# Designing a minibinder for a Prolixibacter pyrophosphokinase

The target is 2-amino-4-hydroxy-6-hydroxymethyldihydropteridine pyrophosphokinase from Prolixibacter.

Target sequence: MLQVDILLGGNVGNTLEIFNKAKVQMVEKAGQIIQESSLYQTEAWGFDSDPFLNQVVTIETTLLPQGLLQKLFSIETYFGRERKGNGYSARTLDLDILFVEDQVMNEPTLIIPHPRMAERRFVLEPLNELYPNRIHPITGKTISQMVSECPDNSRVEKLS

Starting binder: MKKKLSKKEQIKELKKEYVEINKEILKLMDKNKDDEEIFTEIFLAKKLLRYWFDAKYASIFNPKYDPEKLMKEVKKIIKKYEQ

This is the structural model for those sequences.
Amino acid sequence: MLQVDILLGGNVGNTLEIFNKAKVQMVEKAGQIIQESSLYQTEAWGFDSDPFLNQVVTIETTLLPQGLLQKLFSIETYFGRERKGNGYSARTLDLDILFVEDQVMNEPTLIIPHPRMAERRFVLEPLNELYPNRIHPITGKTISQMVSECPDNSRVEKLS
Amino acid sequence: MKKKLSKKEQIKELKKEYVEINKEILKLMDKNKDDEEIFTEIFLAKKLLRYWFDAKYASIFNPKYDPEKLMKEVKKIIKKYEQ
Repeated sequence: MLQVDILLGGNVGNTLEIFNKAKVQMVEKAGQIIQESSLYQTEAWGFDSDPFLNQVVTIETTLLPQGLLQKLFSIETYFGRERKGNGYSARTLDLDILFVEDQVMNEPTLIIPHPRMAERRFVLEPLNELYPNRIHPITGKTISQMVSECPDNSRVEKLS
Repeated sequence: MKKKLSKKEQIKELKKEYVEINKEILKLMDKNKDDEEIFTEIFLAKKLLRYWFDAKYASIFNPKYDPEKLMKEVKKIIKKYEQ
């Protein structure tokens, strides 16, 4: 069994409902959810200019990382086709693998840990909620250290 | 003539390339939303583009990453459906 940390992201429609439905499909297709962060709302900066919601979940899975990626892709595709009148900004659901335990992978479609997490506050804040003392296997830093050193000045708000 | 781009400038150029290609993919997704098989293949191009971007970004700090094969596949899918 592998423990995998996954980032959920979305900014269109009823995002909470979409996240709940996506988590049901993850349990059905990929593995049990053993941890969930709070929801976080971000104000977008840079090329991803739309504000959106993020949440981190940890799943326990028997799938190998490439097999897991395929299952997550099928879930994303399902929700990506359910667009309803929100036009070009409809990013219904993104599911991104952040960590696979302490593994380091450098495959074309699967770079683990996620190569941009240290520079994205909307990733680090939910991870810090769950695992502030976890060590990043490449940098050797804790998640809390990565939050304090993060160059991303975006406002990230924990929702209650 | 040798041109020396800073890491900040390289990131800026990378983001411009990503945005341009992503806009074309989004148009194809909208055009093909009613055909499940075609939509799924175009959606794959969207994900491959994100993987390319992430790997290319990482390569600015560590040149061992060379995701050119991902961009070739993205462009192949776009070309297949742009007509």

All structures and outcomes here are computed predictions, not measurements.

## 1. Y57F

Problem: What is Y57F likely to do to binding?

Solution: Likely nothing. In the binder's second helix, either ring rests against target R116 and E119, so the tyrosine hydroxyl seems dispensable. The starting design remains the running best.

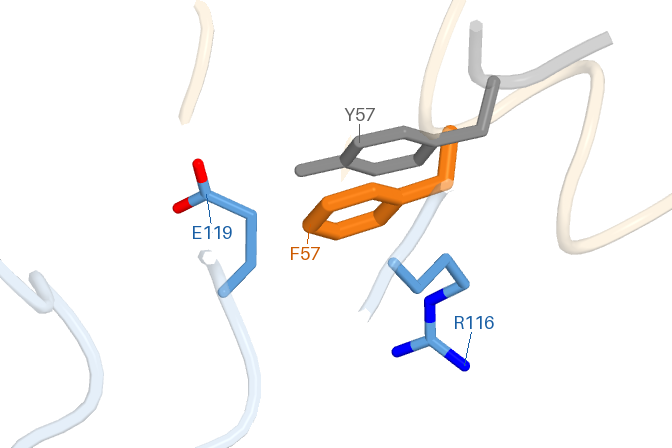
Y57F beside R116 and E119, with the old side chain gray, the new one orange and target residues blue. In every panel, a dashed line is a polar contact in that particular model; the text counts only contacts that most of the models share.

## 2. M29L/Y57W

Problem: Does the M29L/Y57W variant bind more or less avidly than the running best?

Solution: More avidly, by prediction, and both changes are kept. W57 still lies against target R116 and now hydrogen-bonds to E119, as its indole NH allows. Position 29, in the first helix, makes no lasting target contact before or after. The new bond may help, but neither change is tested alone.

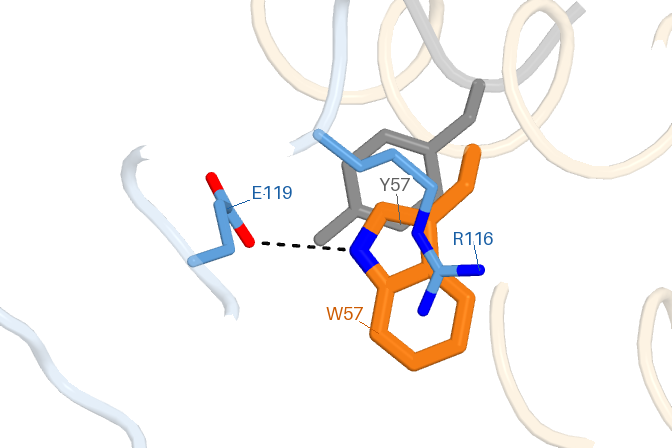
Y57W with target R116 and E119.

## 3. F43K

Problem: Is F43K expected to increase affinity?

Solution: No; a large decrease is expected. F43, in the second helix, covers F73, E76 and T77 on a target helix. Lysine only grazes F73, and the binder settles differently. A flexible, charged chain is probably a poor substitute for a broad nonpolar ring here.

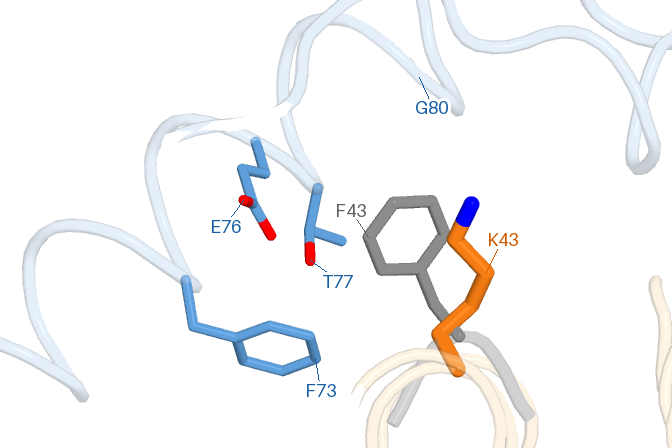
F43K near target F73, E76, T77 and G80.

## 4. F39T

Problem: What does F39T do to the strength of the complex?

Solution: It weakens it in the model. F39, a turn before F43, leans on target G80 and R81, whereas threonine hardly reaches R81. Binder E36 trades its salt bridge with R81 for a backbone hydrogen bond. Such rearrangements apparently cannot replace the ring's surface.

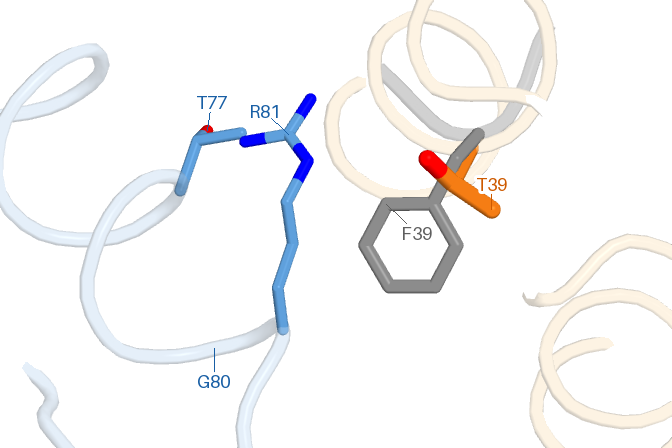
F39T beside target T77, G80 and R81.

## 5. Y51E

Problem: Does the Y51E variant retain less affinity than the running best?

Solution: Yes, it is predicted to retain less. Y51, midway along the second helix, touches target T109. Glutamate instead forms a salt bridge with R116 but also sits near the acidic D96, and the binder moves. Charge repulsion and lost packing may both contribute.

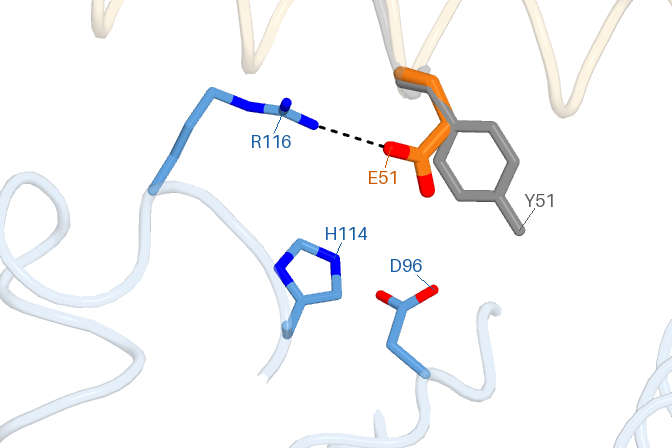
Y51E near target D96, H114 and R116, with the old binder overlaid on the new pose.

## 6. D54L

Problem: Can D54L be regarded as beneficial for engaging the target?

Solution: No, it is predicted to be highly detrimental. D54, in the second helix, hydrogen-bonds to target H114 and forms a salt bridge with R116. Leucine can do neither, and lies against H114, M117 and R120 in an altered pose. This basic patch seems to want an acid.

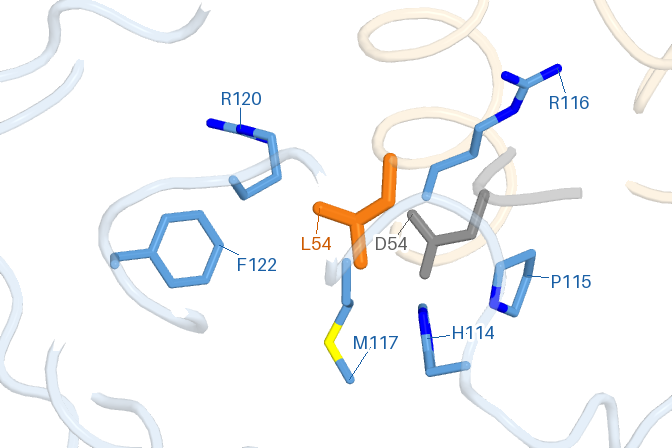
D54L among target H114, R116, M117 and R120.

## 7. F39L/R50T

Problem: What is F39L/R50T likely to do to binding?

Solution: Likely diminish it greatly. Both second-helix positions lose their hold: L39 leaves target G80 and R81, and T50, short and neutral, gives up the arginine's salt bridges to target D94 and D96. Their shares of the loss cannot be separated.

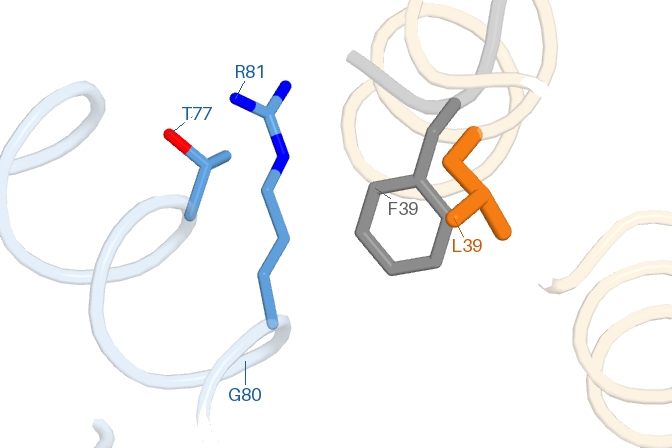
F39L with target T77, G80 and R81.

## 8. K33M/F39V

Problem: Does the K33M/F39V variant bind more or less avidly than the running best?

Solution: Less avidly, the model suggests. In the loop after the binder's first helix, M33 removes a positive charge near target R83 and nestles against R81, Y88, S89 and A90. V39 touches R81 but loses G80. Given the result for F39T, losing the ring plausibly outweighs any gain from methionine.

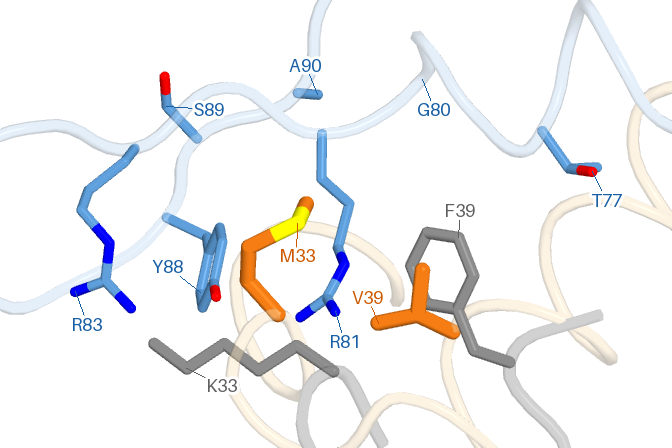
K33M/F39V near target G80, R81, R83, Y88, S89 and A90.

## 9. F61L

Problem: Is F61L expected to increase affinity?

Solution: No; essentially no change is expected. At the end of the second helix, either side chain only brushes target E119, so there seems little to lose. F61 stays.

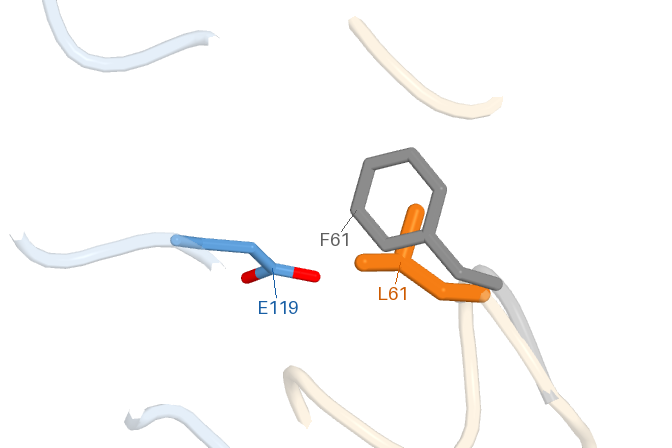
F61L beside target E119.

## 10. L44I/A58E

Problem: What does L44I/A58E do to the strength of the complex?

Solution: It sharply weakens the modelled complex. Both changes lie in the second helix. I44 keeps the leucine's contact with target F73, while position 58 goes from skimming P115 to skimming R116. Elsewhere, binder D54 loses its hydrogen bond to target H114, and binder E36 its salt bridge to R81. The contacts do not reveal which change is responsible.

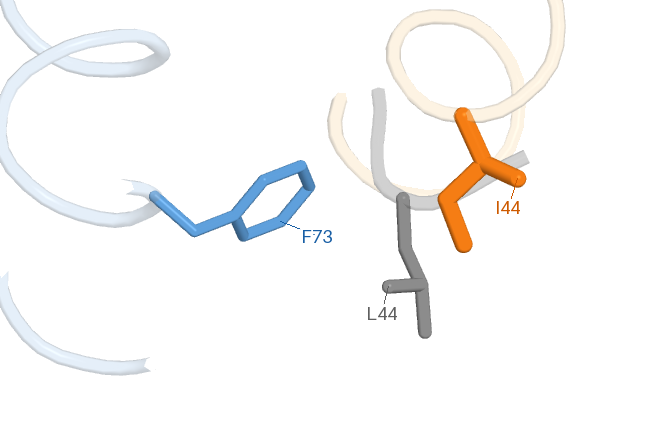
L44I next to target F73.

## 11. D54Q

Problem: Does the D54Q variant retain less affinity than the running best?

Solution: Yes, less is predicted. Glutamine preserves the hydrogen bond to target H114 but loses the salt bridge and packing with R116. It fares less badly than leucine, suggesting that both hydrogen bonding and charge matter.

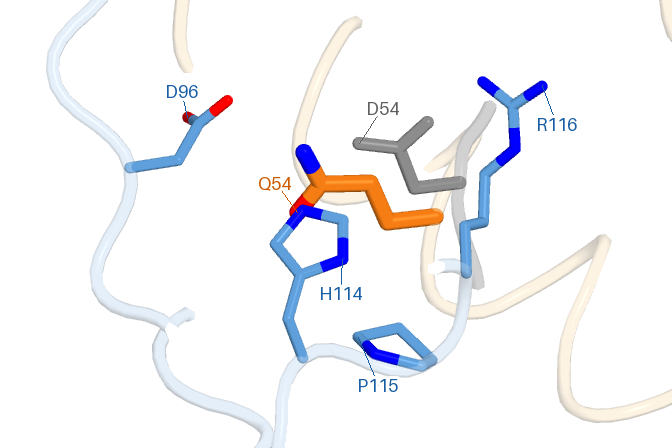
D54Q near target D96, H114, P115 and R116.

## 12. K33F

Problem: Can K33F be regarded as beneficial for engaging the target?

Solution: Yes, it is predicted to be beneficial, and it joins the running best. F33 keeps the backbone hydrogen bond to target R81 and spreads across R81, E82, R83 and Y88, although binder E36 loses its salt bridge. Added packing and relief of the lysine's repulsion with R83 probably explain the gain.

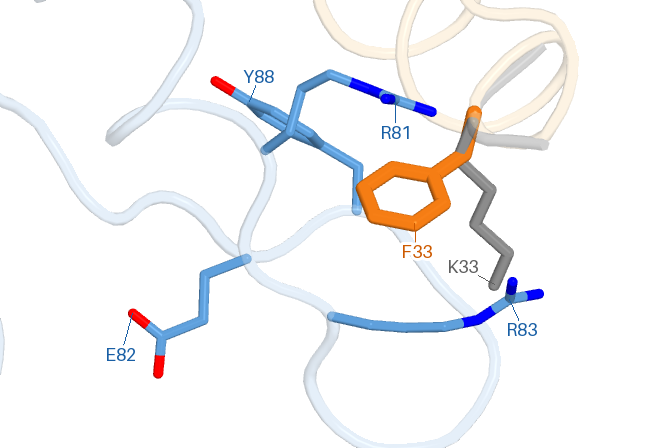
K33F against target R81, E82, R83 and Y88.

## 13. Y51Q

Problem: What is Y51Q likely to do to binding?

Solution: Likely diminish it. Glutamine replaces the ring's packing against target T109 with a hydrogen bond to that residue's backbone. In this design, the exchange appears unfavorable.

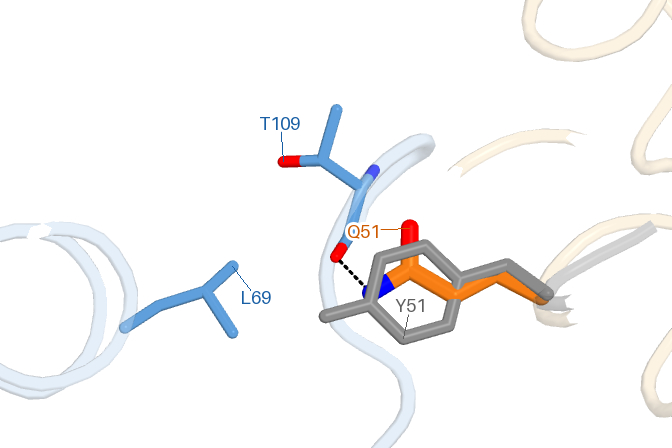
Y51Q with target L69 and T109.

## 14. I42V/K72E

Problem: Does the I42V/K72E variant bind more or less avidly than the running best?

Solution: About equally avidly, by prediction. Neither position, in the second and third helices respectively, holds a steady target contact before or after, which may explain the indifference. Neither change is kept.

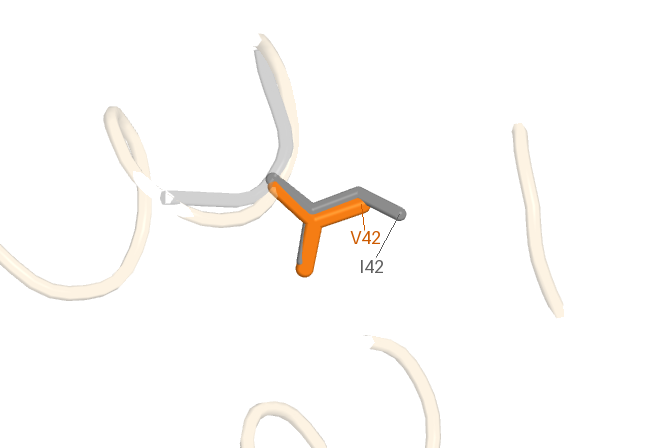
I42V, with no target residue near enough to draw.

## 15. F61Y

Problem: Is F61Y expected to increase affinity?

Solution: No; about the same affinity is expected, and F61 stays. Like phenylalanine and leucine, tyrosine scarcely meets target E119, so its hydroxyl seems to add nothing.

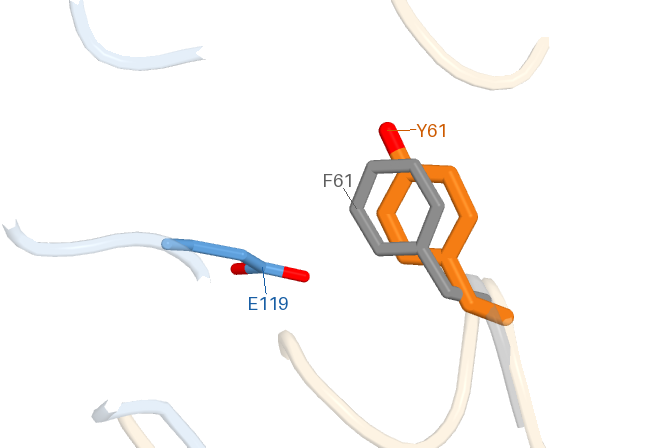
F61Y beside target E119.

## 16. A55V

Problem: What does A55V do to the strength of the complex?

Solution: It strengthens the predicted complex and is carried forward. In the second helix, alanine barely reaches target I111, while valine sits against it, probably filling a small hydrophobic gap. Binder Y51 also gains contact with target L110 and a hydrogen bond to the I111 backbone, and binder E36 regains its salt bridge to R81.

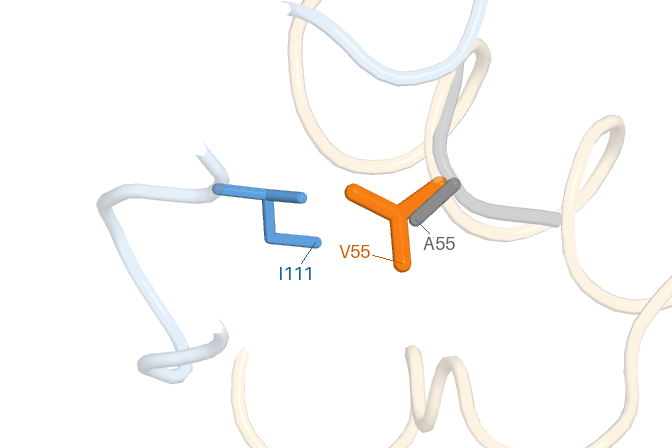
A55V against target I111.

## 17. Y51Q

Problem: With V55 in place, does the Y51Q variant retain less affinity than the running best?

Solution: No, it is predicted to retain about the same, and Y51 stays. Glutamine again hydrogen-bonds to the target's T109 backbone, replacing the tyrosine's contacts with T109, L110 and I111. The contacts do not explain why the earlier penalty disappears, though V55 may now help secure this region.

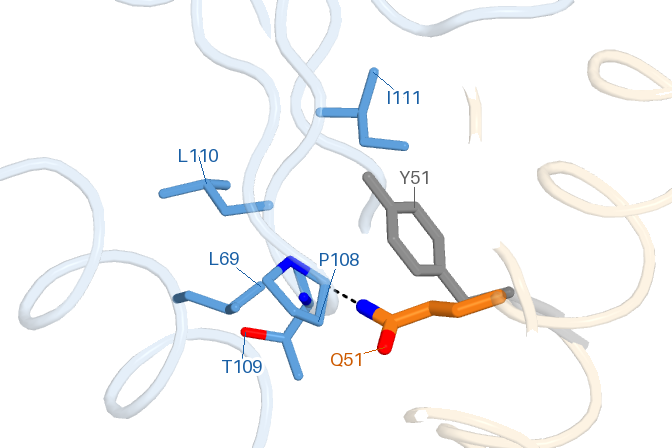
Y51Q near target T109, L110 and I111.

## 18. Y51T/D54Y

Problem: Can Y51T/D54Y be regarded as beneficial for engaging the target?

Solution: No, it is predicted to be very detrimental. T51 has no lasting target contact. Y54 still touches target H114 and R116, but forfeits the hydrogen bond to H114 and the salt bridges to R116 and R120. This fits the other replacements of D54, although either change could contribute.

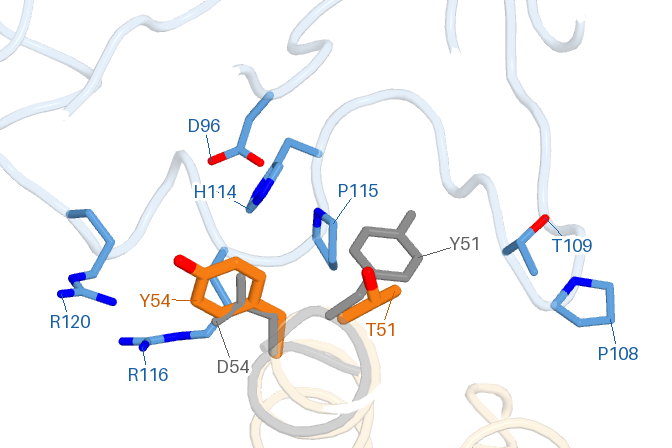
Y51T/D54Y near target T109, H114, R116 and R120.

## What this target wants

The overall best is design 16, which carries M29L/K33F/A55V/Y57W. It is predicted to bind far better than the start, with a confidently modelled interface.

Final binder: MKKKLSKKEQIKELKKEYVEINKEILKLLDKNFDDEEIFTEIFLAKKLLRYWFDVKWASIFNPKYDPEKLMKEVKKIIKKYEQ

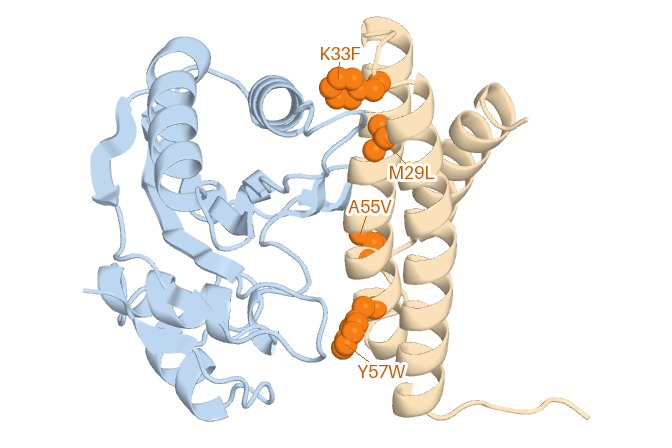
The final complex, with the target pale blue, the binder pale orange and side chains that differ from the start as orange spheres.

The predictions favor an interface carried by the binder's second helix and the loop before it. They favor aromatic rings at binder positions 33, 39 and 43, covering the target's surface from F73 to R83 and Y88. Binder position 54 does best as aspartate, facing target H114, R116 and R120. Binder K47 and R50 complement the target's acidic E76, D94 and D96, although neither is tested alone.

Valine is favored over alanine at binder position 55, against target I111. Tyrosine is the safer choice at 51, with glutamine matching it only once V55 is present. W57, lying against target R116, is favored as a pair with L29. Binder positions 42, 61 and 72 tolerate the changes tried.

The predictions argue against shrinking F39, putting lysine at 43, placing an acid at 51 near target D96, removing the charge at 54, or combining L44I with A58E.